The target is the DUF2344 domain-containing protein from Caldisericum exile.

Target sequence: MRIRVNFERPYAIFYLGHLDMKTVIERGLRRTGLPLKFTEGFNKRVQLELGFPLSVGMVGEDEYFDFFLREEVDLDKIFKKLTEAFSNLLVIKRIKPLPYSARSITSFEAIFTNIVVGHLLKDVAQTDIENALSLISEKQEIIVERDGKKKDVRKFIDKLEVYNFTNPHFEILLTTLYLREGSIKMNEFESILSSLVPIEFEYVVRKNTLVIDKGRLVSPFDLNF

Starting binder sequence: MYEGLTAEELKERLLSHMRKFYYNPKDTTKEDYREGFQLAKYLKKKNPKIFKEGIKDFLEEVM

Modelled complex:
Amino acid sequence: MRIRVNFERPYAIFYLGHLDMKTVIERGLRRTGLPLKFTEGFNKRVQLELGFPLSVGMVGEDEYFDFFLREEVDLDKIFKKLTEAFSNLLVIKRIKPLPYSARSITSFEAIFTNIVVGHLLKDVAQTDIENALSLISEKQEIIVERDGKKKDVRKFIDKLEVYNFTNPHFEILLTTLYLREGSIKMNEFESILSSLVPIEFEYVVRKNTLVIDKGRLVSPFDLNF
Amino acid sequence: MYEGLTAEELKERLLSHMRKFYYNPKDTTKEDYREGFQLAKYLKKKNPKIFKEGIKDFLEEVM
């Protein structure tokens, strides 16, 4: 039995990196007492399909992982056990059964809707931020250096606008694309924006995750198998 | 702002923030999250080993 879990990563653990998140999910699943399926081999681990990674400093409101059971279990029992085991570490929103042969979540191209929370380092006006976002939007290419290589990340930036402003704090609506060609990292977007206006990011909230399936935007939870 | 504090003192402040966020999320303000994140960012840069110990200590406490 394969189960897709839709969850939130709350503020309490937004400092966790990807390996720490894998550990939290594995330990939480073991605490359920459910008949978990393990990987084969000498170093048996809980069989998992993790969703798109969250960086340190990201809250996630629409996150996913799949896990596997050795036998059929009532869905209401699974949900109860997950909620009890994860408590306030992960907020379990909903679950659904999937075929074993379902594609991994990260095999899809995706679009993320983010709220970037930050602050001004100097006295500038809200219009200076707005002008900086307009300049970014108007560029045909934006070159960043990643692992010693130059990469154009402009195609991974879809929508950006000031969402809220209360001096010295700002919130930016940022929609990003996760494509075969790559993606943009939040620290790269911070560097781009900070080159135009004196800012620092505080944290990022991933509000929504959609995958691209046969040219359509769909929730990972609504994928047809 | 964190000058004069040891990495261990900063770790204990980080744990205090993480505990507040975990046990009392409804009483936690955006200002509290900003303060906690600023502290975490500073500690991670100053002493990444002690930062990771803080994360581990928190997870052992709540899991």
């Amino acid at each position: 039995m394969r189960i897709r879990v839709n969850f939130e990563r709350p503020y309490a653990i937004f400092y966790l990196g990807h390996l720490d998140m894998k550990t939290v999910i594995e330990r939480g699943l073991r605490r359920t007492g459910l008949p978990l399926k393990f990987t084969e081999g000498f170093n048996k681990r809980v069989q998992l399909e993790l969703g798109f990674p969250l960086s340190v400093g990201m809250v996630g409101e629409d996150e996913y992982f799949d896990f596997f059971l050795r036998e059929e279990v009532d869905l209401d029992k699974i949900f109860k056990k997950l909620t009890e085991a994860f408590s306030n570490l992960l907020v379990i929103k909903r679950i659904k059964p999937l075929p074993y042969s379902a594609r991994s979540i990260t095999s899809f191209e995706a679009i993320f809707t983010n709220i970037v929370v930050g602050h001004l380092l100097k006295d500038v006006a809200q219009t200076d931020i707005e002008n900086a976002l307009s300049l970014i939007s108007e560029k045909q290419e934006i070159i960043v250096e990643r692992d010693g290589k130059k990469k154009d990340v402009r195609k991974f930036i879809d929508k950006l606008e000031v969402y809220n402003f209360t001096n010295p704090h700002f919130e930016i609506l940022l929609t990003t694309l996760y494509l075969r060609e790559g993606s943009i990292k939040m620290n790269e977007f911070e560097s781009i924006l900070s080159s135009l206006v004196p800012i620092e990011f505080e944290y990022v909230v991933r509000k929504n995750t959609l995958v691209i399936d046969k040219g359509r935007l769909v929730s990972p939870f609504d994928l047809n198998f | 702002m964190y000058e004069g504090l040891t990495a261990e003192e900063l770790k204990e402040r980080l744990l205090s923030h993480m505990r507040k966020f975990y046990y009392n999320p409804k009483d936690t303000t955006k200002e509290d999250y900003r303060e906690g994140f600023q502290l975490a960012k500073y500690l991670k840069k100053k002493n990444p080993k002690i930062f990771k110990e803080g994360i581990k200590d928190f997870l052992e406490e709540v899991m």

Every structure described here, and every gain, loss or lack of change in binding, is a computed estimate rather than a measurement.

Trial 1 introduces F21N+E31N, and predicted affinity is essentially unchanged. In the binder's first helix, F21 lies against target A12 and Y15; asparagine keeps the A12 contact and hydrogen-bonds to Y15 instead. Binder position 31, which only grazes target H169, loses that touch. The backbone hydrogen bond from binder G36 to target Y15 disappears, while binder Q38 and E60 find polar partners, so gains and losses may cancel. The starting design remains the running best.

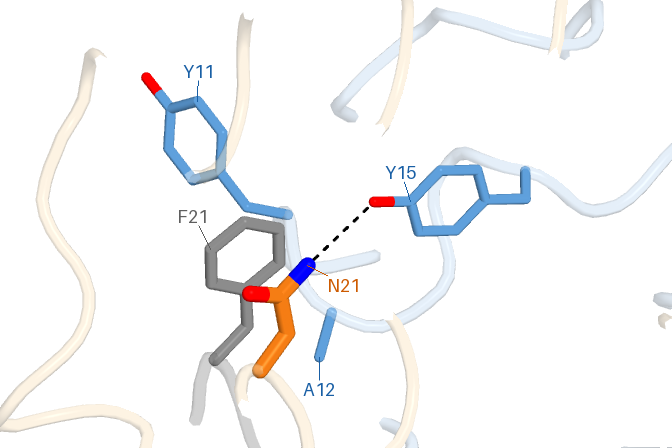
F21N beside target Y11, A12 and Y15, with the old side chain in gray, the new one in orange and target residues in blue. The close-ups each come from a single predicted structure, whose polar contacts are dashed; the text follows the consensus of the predictions, so the two can differ.

Trial 2, K41R+V62Y, is predicted to weaken binding. On the binder's second helix, K41 forms a salt bridge with target E200, whereas arginine pairs with target E190 and hydrogen-bonds to the F201 backbone. On the third helix, tyrosine gives up the contact V62 makes with target L89, and binder L59 loses target V24. Poorer hydrophobic packing is a plausible cause, and neither mutation is kept.

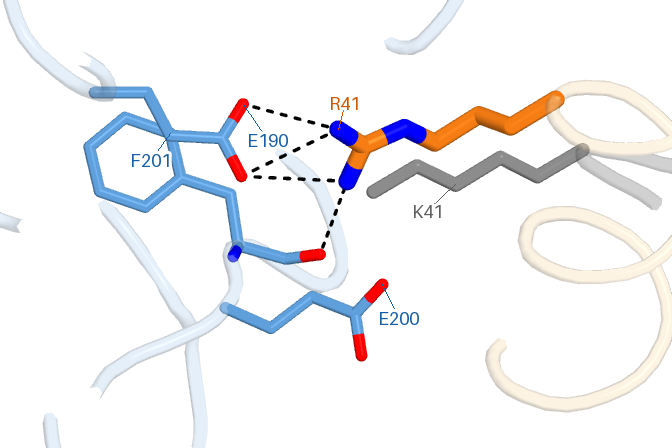
K41R with target E190, E200 and F201.

With F21L+Y22L+V62W in trial 3, the design is predicted to bind worse. Binder L22 retains the tyrosine's contacts with target A12, N88 and L89, but L21 no longer reaches target Y15. W62 extends beyond target L89 to R31 and F86, while binder M63 loses target V24 and L89 and binder I55 loses Y15. The bulky indole may gain its contacts at its neighbors' expense. The set is discarded.

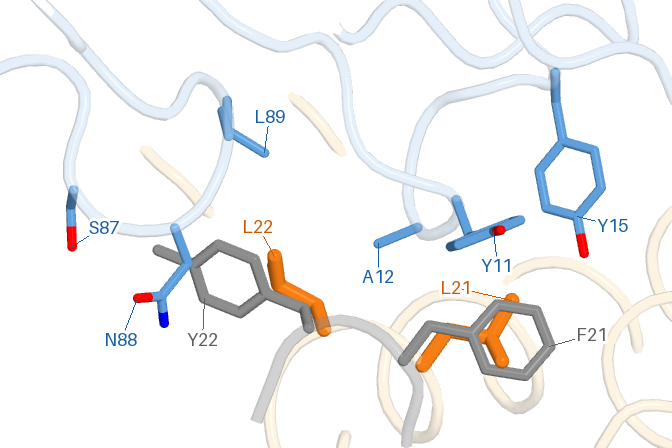
Y22L and F21L near target A12, Y15, N88 and L89.

Trial 4 tests M18F+K41Y, and predicted affinity decreases. Phenylalanine at binder position 18 rests against target Y15, as methionine does. Y41, however, cannot replace lysine's charge pairing with target E200 and finds no lasting partner. Binder F21 also parts from target Y15, and binder F37 from target E202, losses that a new contact between binder K44 and target V56 apparently does not offset. The running best is unchanged.

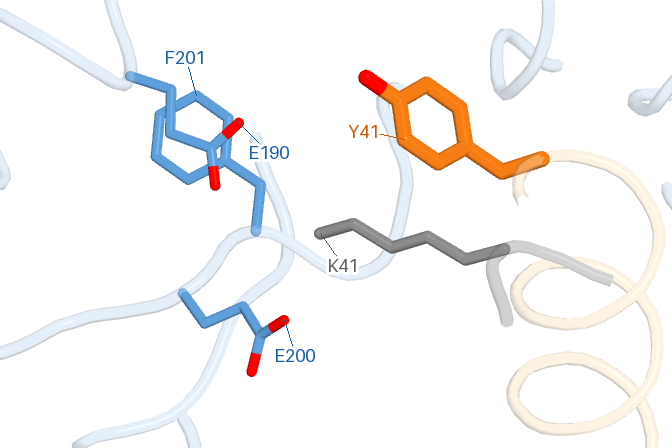
K41Y with target E190, E200 and F201.

In trial 5, F21L+F37Y has little effect on predicted binding. Binder L21 this time preserves contact with both target A12 and Y15. Binder F37 sits among target F14, Y15, G57 and E202; the more polar tyrosine keeps G57 and E202 but trades F14 and Y15 for F201. The backbone hydrogen bonds to target Y15 and the salt bridge to target E200 are lost, while binder E60 pairs with target R27. This rearrangement appears tolerated but is not adopted.

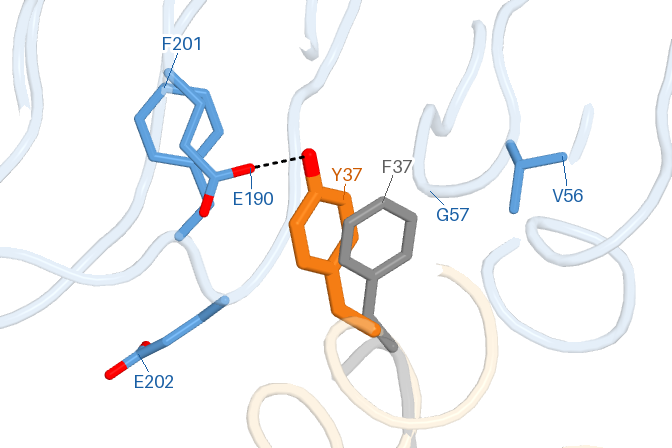
F37Y near target G57, F201 and E202, with the old binder laid onto the new pose.

L14E+R34K, in trial 6, leaves the predicted stability of the complex about the same. Binder E14 still lies against target Y15, presumably through its methylene groups. Binder R34 hydrogen-bonds to target H169 and forms a salt bridge with E202, whereas the shorter lysine only touches H119 and E202. Binder K41 again loses target E200, and binder H17 gains a hydrogen bond to target Y15. Neither salt bridge appears indispensable, and the starting design is retained.

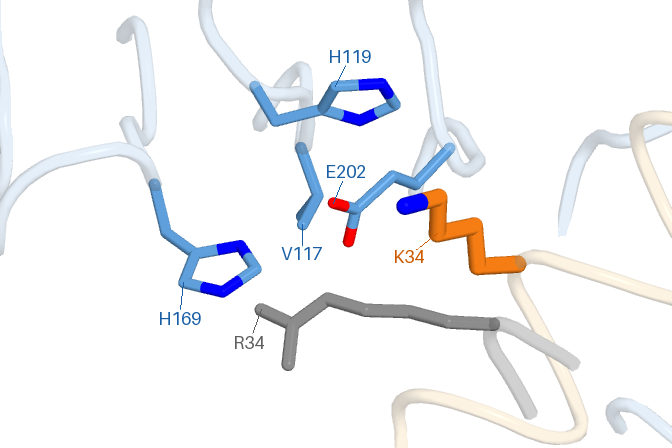
R34K with target H119, H169 and E202.

Trial 7 combines Q38K+K41Y+L59F, which is predicted to weaken binding sharply. The complex cannot be modelled reliably, so only the old contacts offer clues. Binder Q38 is marginal, brushing target H119, and K41Y removes the charge facing target E200. Binder L59 fits against target L16 and V24, where a rigid ring may be too large. The cause remains unresolved, and all three mutations are dropped.

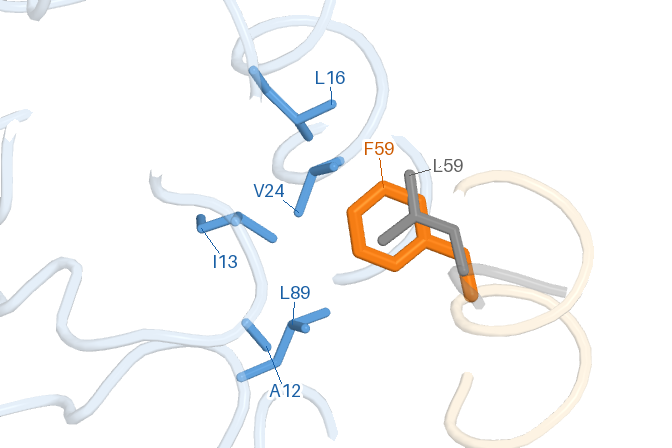
L59F with target L16, V24 and L89.

In trial 8, M18D+A40F is predicted to destabilize the complex. Binder D18 stays against target Y15 and adds a hydrogen bond to it, and F40 extends alanine's Y15 contact to target V56. Around them, binder L14, F21 and G36 all lose their hold on Y15, although binder F51 gains one. Crowding by the new ring, or the cost of partly burying an aspartate, could outweigh the added contacts. The pair is not retained.

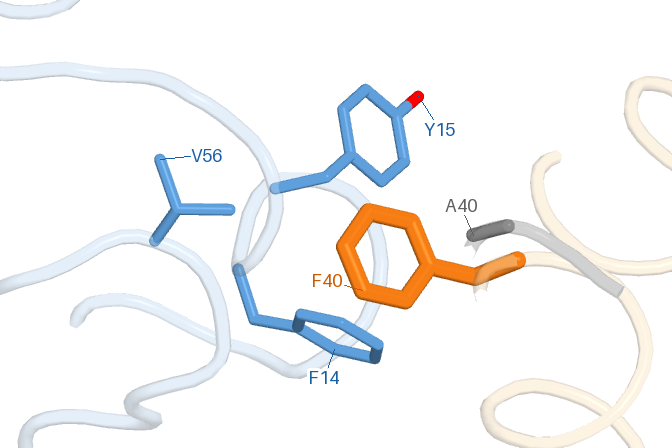
A40F with target F14, Y15 and V56.

Trial 9 makes F21M+Y33K, with no appreciable change in predicted affinity. Binder M21 covers target A12 and Y15, and binder K33 lies along target Y11, just as the original aromatic residues do. Only the contact between binder I55 and target Y15 is lost. Long, flexible side chains seem able to stand in for rings at these positions, but the running best stays as it is.

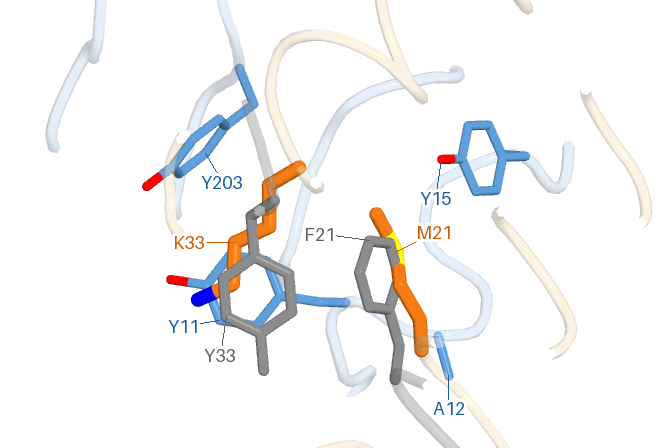
F21M and Y33K with target Y11, A12, Y15 and Y203.

The trial 10 variant, R34K+K44E+M63Y, is predicted to bind worse. Binder K34 keeps the salt bridge to target E202 but exchanges H169 for H119, and E44 is as loosely associated with target V56 as lysine is. At the binder's C-terminus, tyrosine retains methionine's contacts with target V24, R27 and L89, adds G28 and R31, and hydrogen-bonds to the V24 backbone. The links from binder G36 and K41 are lost, but neutral trials lose them too, so the contacts do not clearly explain the result. None of the mutations is kept.

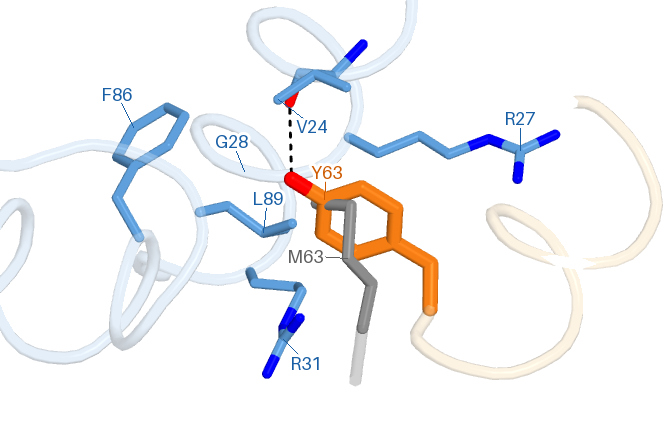
M63Y with target V24, R27, G28, R31 and L89.

Trial 11 introduces A40G+K44R, and predicted affinity increases. Without its methyl group, binder position 40 retains only a faint contact with target Y15, while the longer R44 settles against target V56, which lysine merely skims. Binder F21 moves from target Y15 to Y11, binder F37 gains target Y203, and binder F51 meets Y15. Similar shifts occur in trial 8, so they are not a sufficient explanation. Extra room beside Y15, better coverage of V56, or both may be responsible. This design becomes the running best.

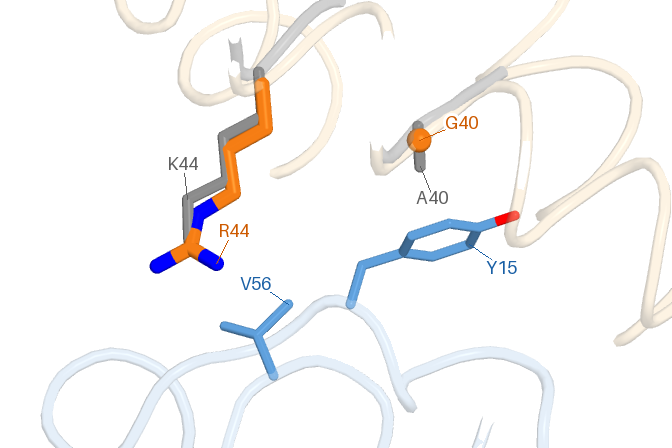
A40G and K44R with target Y15 and V56.

Added to that design in trial 12, K30E+Y33H+K52R is predicted to stabilize the complex. Binder H33 contacts target Y203 as well as Y11, and R52 on the third helix forms a salt bridge with target D20, where lysine has no steady partner. K30E, by contrast, replaces a salt bridge to target E171 with a pairing of like charges, and binder Y22 loses target A12. The new contacts may outweigh the repulsion, though the individual effects are not separable. All three mutations are carried forward.

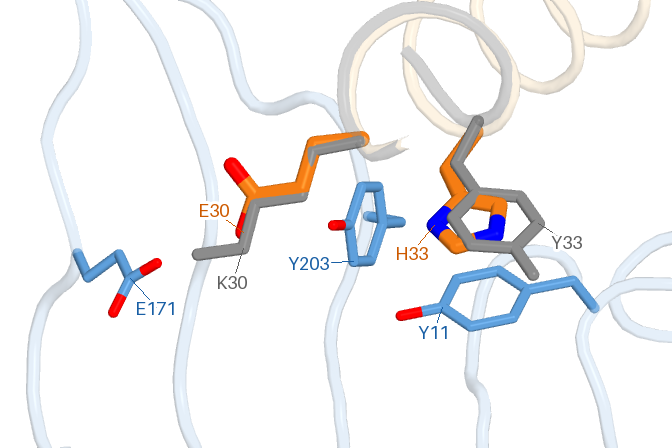
Y33H and K30E with target Y11, E171 and Y203.

Trial 13 applies R44F+L59A, and predicted affinity decreases steeply. No dependable binding arrangement emerges. The mutations remove the arginine lying on target V56 and most of the leucine side chain that covers target L16 and V24. Together with trial 7, this suggests that binder position 59 needs a leucine-sized group, although neither trial alters it alone. The trial 12 design remains the running best.

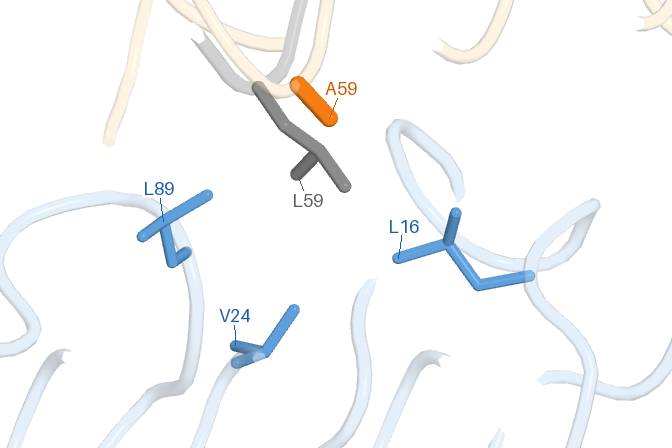
L59A with target L16, V24 and L89.

In trial 14, G40V+I55N+F58K is predicted to weaken binding. The binder shifts on the target, with V40 now touching target F14, Y15, V56 and G57. On the third helix, polar N55 abandons isoleucine's contacts with target Y15 and L16, and K58 lies against target R27 instead of the L89 that phenylalanine reaches. Renewed bulk at position 40 and the loss of hydrophobic side chains are both plausible causes. The mutations are set aside.

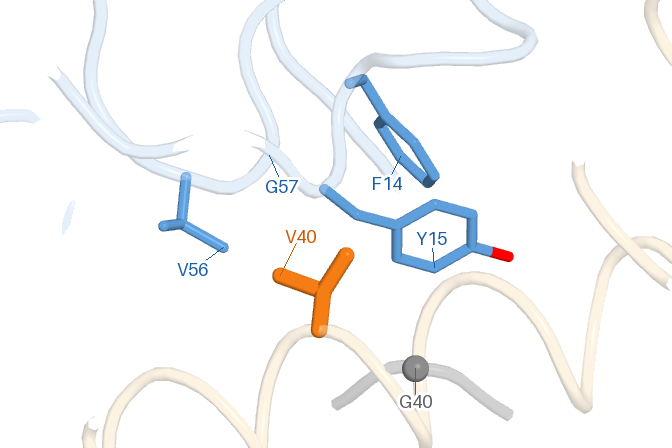
G40V with target F14, Y15, V56 and G57.

With R44T+M63W in trial 15, the design is predicted to bind much worse. The short threonine fails to reach target V56. Binder W63 spreads over target R27, G28, R31, F86 and L89 but leaves V24, and binder Y22 loses a backbone hydrogen bond to target N88. As in trial 10, changing position 44 while enlarging position 63 is unfavorable, and either could be at fault. The running best stands.

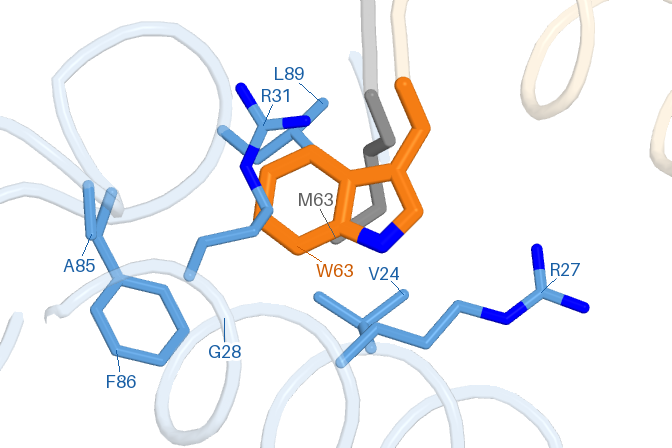
M63W with target V24, R27, G28, R31, F86 and L89.

Trial 16, G4K+H17Y, is predicted to strengthen binding. Binder position 4, in the N-terminal loop, has no persistent target contact before or after, and position 17 in the first helix loses its slight touch on target Y15. The contacts do not account for the gain, which may reflect an indirect effect on the binder's own structure. Both mutations are kept.

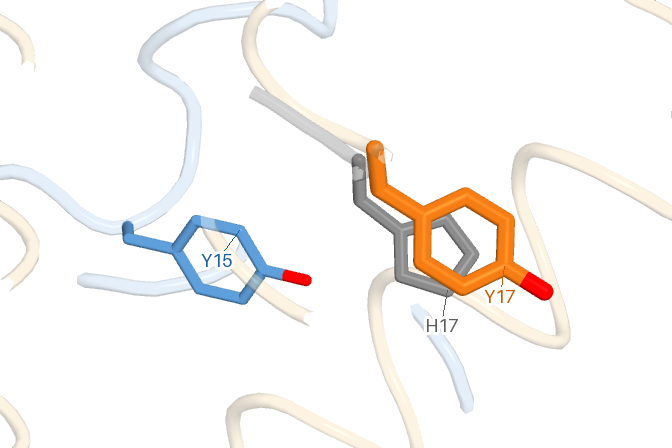
H17Y beside target Y15.

The trial 16 design is the best overall. It carries G4K+H17Y+K30E+Y33H+A40G+K44R+K52R and is predicted to bind far better than the starting design, with a confidently modelled interface.

Final binder sequence: MYEKLTAEELKERLLSYMRKFYYNPKDTTEEDHREGFQLGKYLRKKNPKIFREGIKDFLEEVM

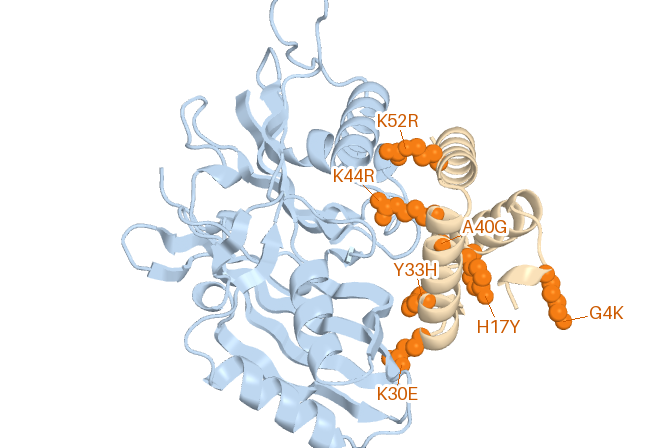
The final complex, with the target in pale blue, the binder in pale orange and side chains that differ from the start as orange spheres.

The predictions favor a binder that surrounds target Y15, using nonpolar side chains at binder L14, M18, F51 and I55 and backbone hydrogen bonds from G36 and F37. Binder F37 also contacts target F14, G57, E202 and Y203, flanked by H33 at Y11 and Y203 and by R34 at H169 and E202. Nearby, the favored combination is glycine at binder position 40 with arginine at 44 against target V56. The target's hydrophobic patch of L16, V24 and L89 is best served by medium-sized nonpolar residues, as in binder I55, L59, V62 and M63, with Y22 alongside at target N88 and L89.

Binder positions 21 and 33 accept varied chemistry, and individual salt bridges appear negotiable. The final model pairs binder K41 with target E200 and binder E60 with target R27, lacks the bridge from binder R52 to target D20, and tolerates binder E30 near target E171. Although no trial isolates a single mutation, the predictions argue against added bulk at binder position 40, large aromatic rings at 62 or 63, polar replacements at 55 and 58, and replacing K41, R44 or L59, even when the new side chain touches more of the target.